# Editing a minibinder against a Bacillaceae HNH homing endonuclease

Target sequence: MKNHVLNQIEGSESGRFKNAVRFINEKTMLIYCMNHKLDIFDVIIDIEDLPRIVERYSSIYVNDKGYAYGNVRKANRKEQLHRFIIGGTKEGYVCHHRNGISLDNRKSNLNEISFADNLRAARKSNAKSGFRNVYTSRNGKFQVRVTMNGKTKNFGTYPTAEEANEIAIVKRKEMYGNLEGGDVVCY

Starting binder sequence: LEKLQKLLEFVFGMDDDEAPEAYKIAKKAFKDMLKTTTDPETRKIIEILIEFIEIQEKHIKESNQ

All structures and binding outcomes here come from computation, not experiment.

## Trial 1: I to H at position 48, L to F at position 49

In the binder's third helix, I48 lies against target I47, E48 and P51, and L49 against target F23. What happens when both become rings?

The variant is far less likely to bind, by the model, so the starting design remains the running best. No reliable bound structure emerges. Histidine's polarity or the added bulk may disrupt the fit.

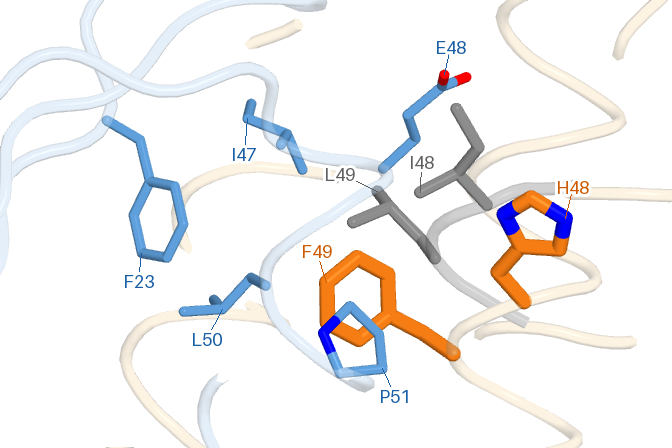
Binder positions 48 (I to H) and 49 (L to F), with old side chains gray, new ones orange, and target F23, I47, E48 and P51 blue. In every panel, a dashed line is a polar contact in that particular model; the discussion ignores those that don't recur across predictions.

## Trial 2: F to Y at position 52

Binder F52, in the third helix, rests on target L50 and V54. What does adding a hydroxyl do?

Predicted affinity rises, and Y52 is carried forward. The ring keeps both partners, while binder Q5 gains a hydrogen bond to the target's V21 backbone and binder E9 loses its salt bridge to target R22. The hydroxyl has no evident target partner, so the benefit may come from a shift in seating.

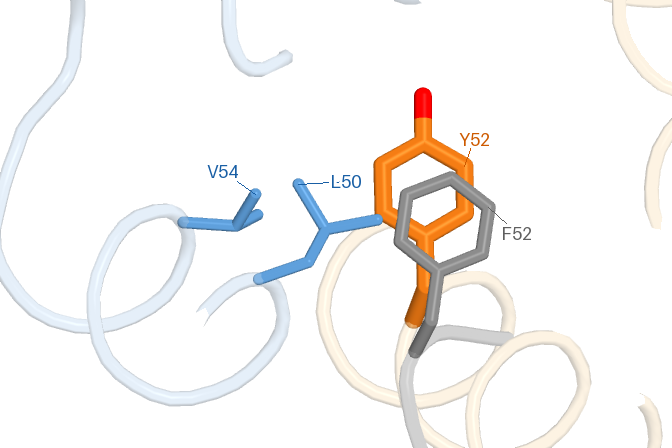
F to Y at binder position 52, beside target L50 and V54.

## Trial 3: L to N at position 8, A to I at position 19

The binder's first helix meets target F23 through L8, and its second meets target R16 through A19. How does the design fare with one made polar and the other larger?

It ranks far below the running best. Binder I19 still contacts R16, but N8 leaves F23 and only grazes target V21, and the new Q5 hydrogen bond disappears. Losing a nonpolar partner for F23 is a plausible cause, though neither edit is tested alone.

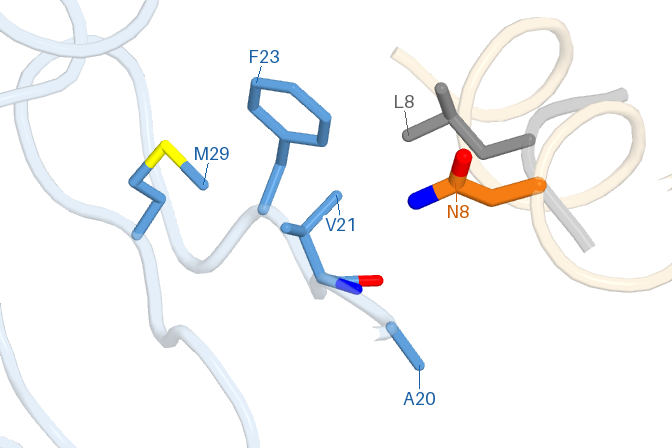
L to N at binder position 8, near target V21 and F23.

## Trial 4: I to L at position 48, E to D at position 51

Binder I48 touches target I47, E48 and P51, and binder E51 also touches P51. Do two conservative edits matter?

The pair underperforms in silico and is dropped. Both new residues keep the same partners, so the contacts do not explain the decline.

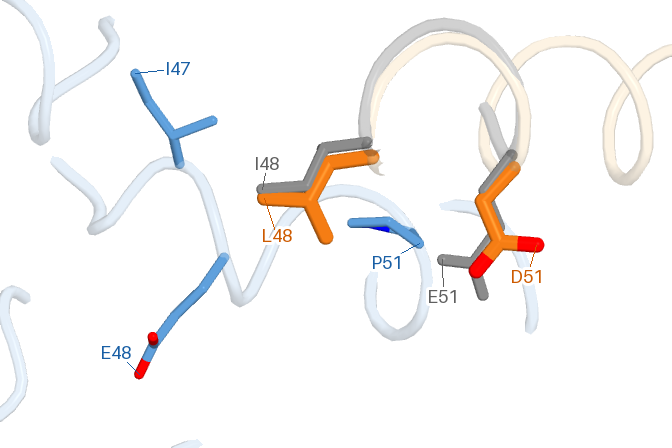
I to L at binder position 48 and E to D at 51, with target I47, E48 and P51.

## Trial 5: D to Y at position 16, H to S at position 59

In the binder's second helix, D16 forms a salt bridge with target R16 and hydrogen bonds with target S12 and S14. In its third, H59 leans on and hydrogen-bonds to target R73. What follows from replacing both?

Predicted affinity falls sharply, and the model cannot place the binder with confidence. Tyrosine lacks the charge to pair with R16 and serine has little reach, so either edit could be responsible.

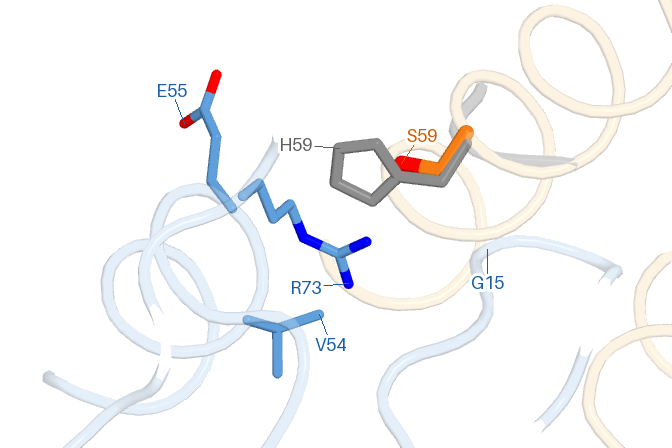
H to S at binder position 59, overlaid on the earlier design's pose near target E55 and R73.

## Trial 6: I to V at position 48

Binder I48 spans target I47, E48 and P51. What if it is one carbon smaller?

The edit is computed to be unfavorable, and I48 stays. Valine reaches I47 and P51 but not E48. Contacts also shift elsewhere, but the simplest inference is that isoleucine fills this patch better.

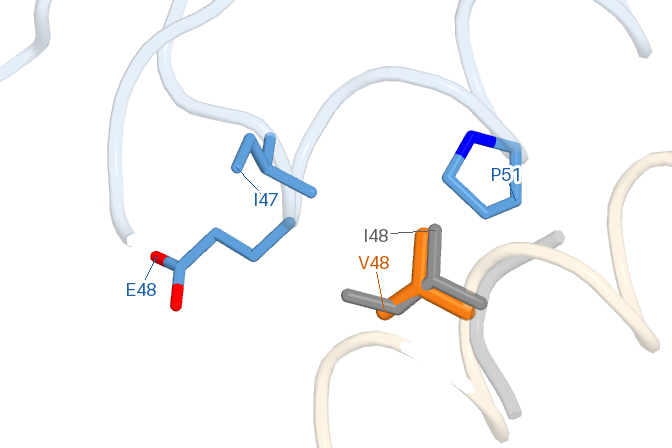
I to V at binder position 48, facing target I47, E48 and P51.

## Trial 7: M to H at position 14, D to P at position 15

In the loop after the binder's first helix, the M14 backbone hydrogen-bonds to target R16, which D15 only brushes. How does the design respond to editing both?

It ranks lower than the running best. The loop keeps those contacts, but binder A19 and Y23 no longer lie against R16. Proline may restrict the loop and displace the following helix, although its effect cannot be separated from histidine's.

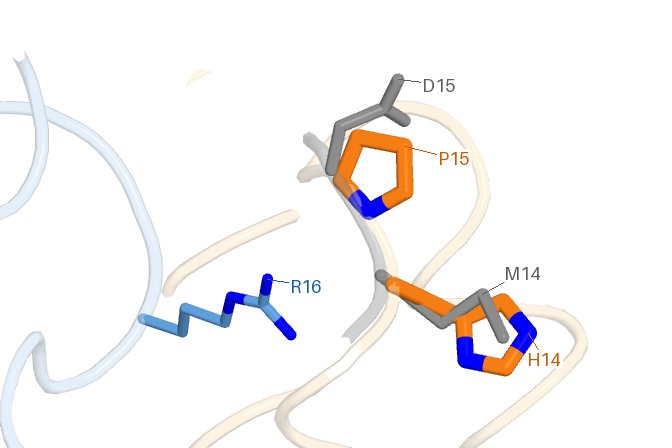
M to H at binder position 14 and D to P at 15, next to target R16.

## Trial 8: L to I at position 4

Binder L4, in the first helix, sits against target F23. Does moving its branch point make a difference?

The variant is less likely to bind, by the model, and is set aside. Isoleucine still meets F23, but binder Q5 loses its hydrogen bond to target V21. Branching nearer the backbone may nudge this neighbor out of position.

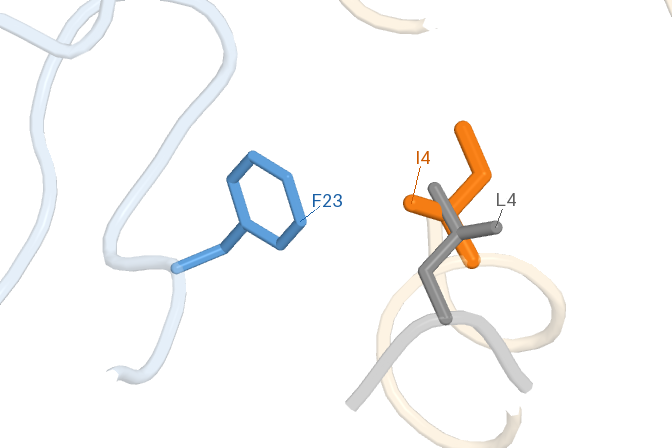
L to I at binder position 4, beside target F23.

## Trial 9: I to F at position 55

From the third helix, binder I55 covers target P51, V54 and E55. What does an aromatic ring do here?

Predicted affinity is about unchanged, and I55 is retained. Phenylalanine keeps P51 and E55 but loses V54, suggesting that the site tolerates a ring without rewarding it.

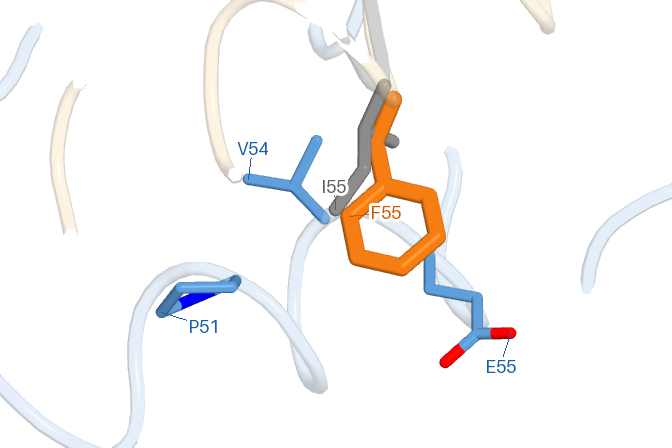
I to F at binder position 55, with target P51, V54 and E55.

## Trial 10: G to N at position 13, A to L at position 19

Binder G13 ends the first helix and skims target H4, while binder A19 contacts target R16. What comes of enlarging both?

This design outperforms the running best in silico, and both edits are kept. Binder N13 has no consistent target partner, and L19 lies against R16. New hydrogen bonds link the binder's F12 backbone to R16 and binder H59 to the target's E55 backbone. Leucine may support arginine's nonpolar stem, but N13 could also contribute.

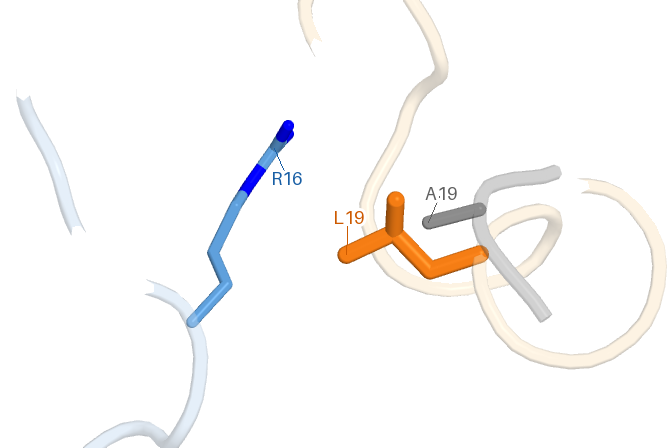
A to L at binder position 19, alongside target R16.

## Trial 11: Q to M at position 5

Binder Q5, in the first helix, hydrogen-bonds to the target backbone at V21 and F23 and rests against R22 and F23. How does a nonpolar side chain of similar length compare?

It is computed to be strongly unfavorable. Methionine touches F23 but makes neither hydrogen bond, and binder L1 and L4 come away from F23. The glutamine amide probably holds this end of the helix against the target's strand.

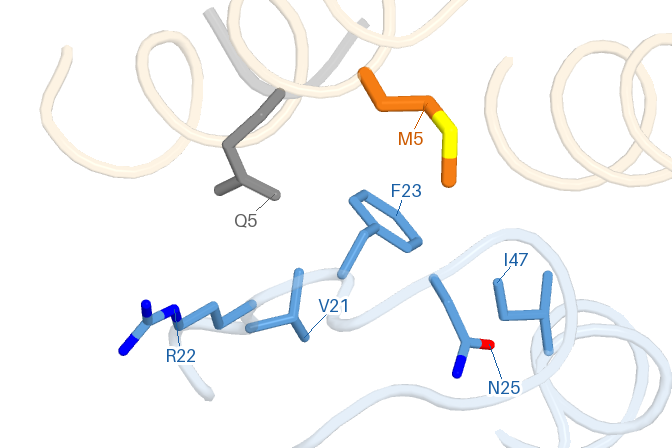
Q to M at binder position 5, near target V21, R22 and F23.

## Trial 12: Q to M at position 5, L to T at position 8

In the running best, Q5 bonds to the target's V21 and F23 backbone, and L8 presses on F23. What if the methionine comes with a smaller residue one turn away?

The design ranks far lower, and neither edit is kept. Both new residues touch F23, but the backbone bonds are absent and binder L1 and L4 again lose F23. Threonine apparently cannot compensate for the missing amide.

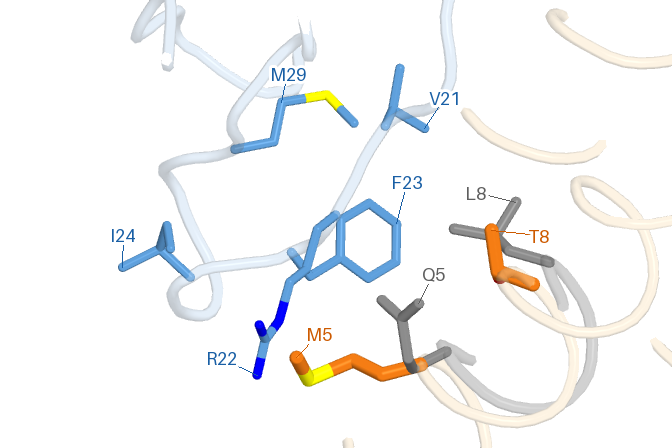
Q to M at binder position 5 and L to T at 8, near target V21, R22 and F23.

## Trial 13: I to Y at position 48, Y to I at position 52

Binder I48 meets target I47, E48 and P51, while binder Y52 meets target L50 and V54. What happens when they trade places?

The swap underperforms badly in silico and yields no dependable bound structure. Since composition is unchanged, the placement of each shape seems to matter, though either edit could cause the loss.

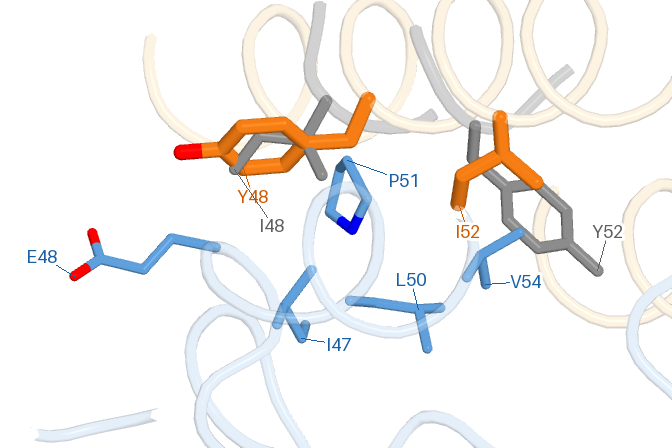
I to Y at binder position 48 and Y to I at 52, with target I47, L50, P51 and V54.

## Trial 14: F to W at position 12, I to F at position 55

Binder F12, in the first helix, lies on target N19 and A20, and its backbone bonds to target R16. Binder I55 covers target P51, V54 and E55. How do larger side chains fare at both sites?

Predicted affinity falls, leaving the running best in place. Tryptophan additionally reaches target N7, I9 and K18, but binder F55 loses V54, binder Q56 leaves R16, and binder K58 loses its salt bridge to E55. Because F55 alone changes little in an earlier design, tryptophan or the combination probably unsettles the third helix.

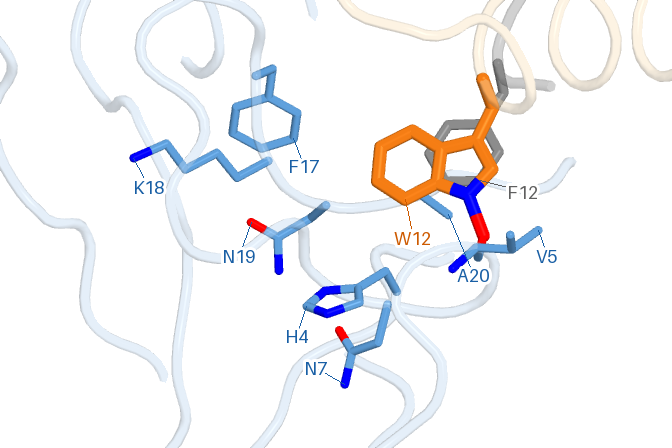
F to W at binder position 12, near target N7, K18, N19 and A20.

## Trial 15: L to P at position 4, H to F at position 59

Binder L4 contacts target F23, and binder H59 touches and hydrogen-bonds to target E55 and R73. What do proline and a nonpolar ring bring?

The design ranks higher and becomes the running best. Binder P4 scarcely reaches F23, while F59 gives up the hydrogen bonds and nestles among target G15, E55, R73 and K74. This broader packing may explain the gain, and proline is often tolerated near a helix's start, but neither edit is isolated.

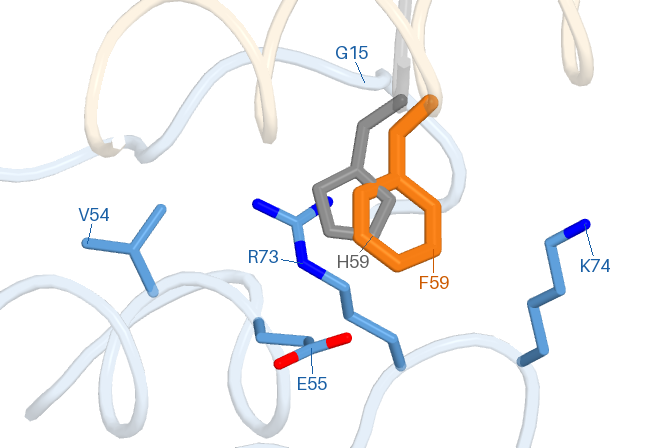
H to F at binder position 59, among target G15, E55, R73 and K74.

## The resulting design

The overall best carries P4, N13, L19, Y52 and F59. It ranks far above the starting design, and its interface is predicted with confidence.

Its sequence: LEKPQKLLEFVFNMDDDELPEAYKIAKKAFKDMLKTTTDPETRKIIEILIEYIEIQEKFIKESNQ

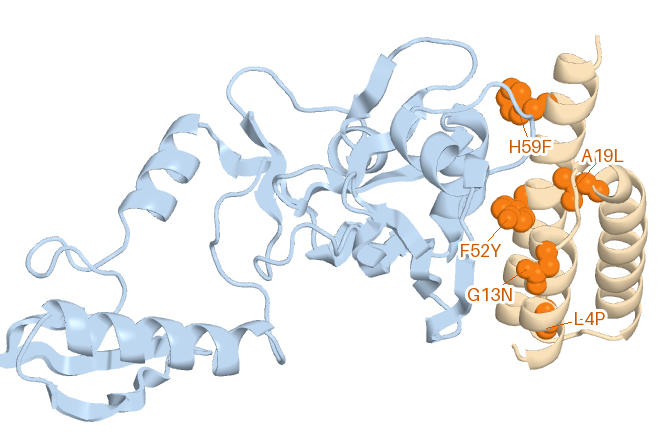
The whole complex, with the target pale blue, the binder pale orange and side chains that differ from the start as orange spheres.

## What this target wants from a binder

Along the target's V21 to F23 strand, the predictions favor glutamine at binder position 5 to bond with the backbone, plus nonpolar side chains such as L8 and L49 around F23. At target R16, the favored design supplies an acidic D16, a nonpolar L19 and backbone hydrogen bonds. Nearby, binder F12 covers target N19 and A20, and binder Q56 bonds to the target's F17 backbone.

Against the target's helical surface from I47 to E55, the predictions favor isoleucine at binder position 48 and tyrosine at 52, and accept isoleucine or phenylalanine at 55. Binder F59 extends this packing to target R73 and K74, though its gain is seen only together with P4, as that of L19 is with N13.

The predictions argue against removing the amide at position 5, shrinking the side chain at 48 or placing isoleucine at 4. Paired edits also cast doubt on rings at 48, polar residues at 8, tryptophan at 12, proline at 15 and loss of the charge at 16.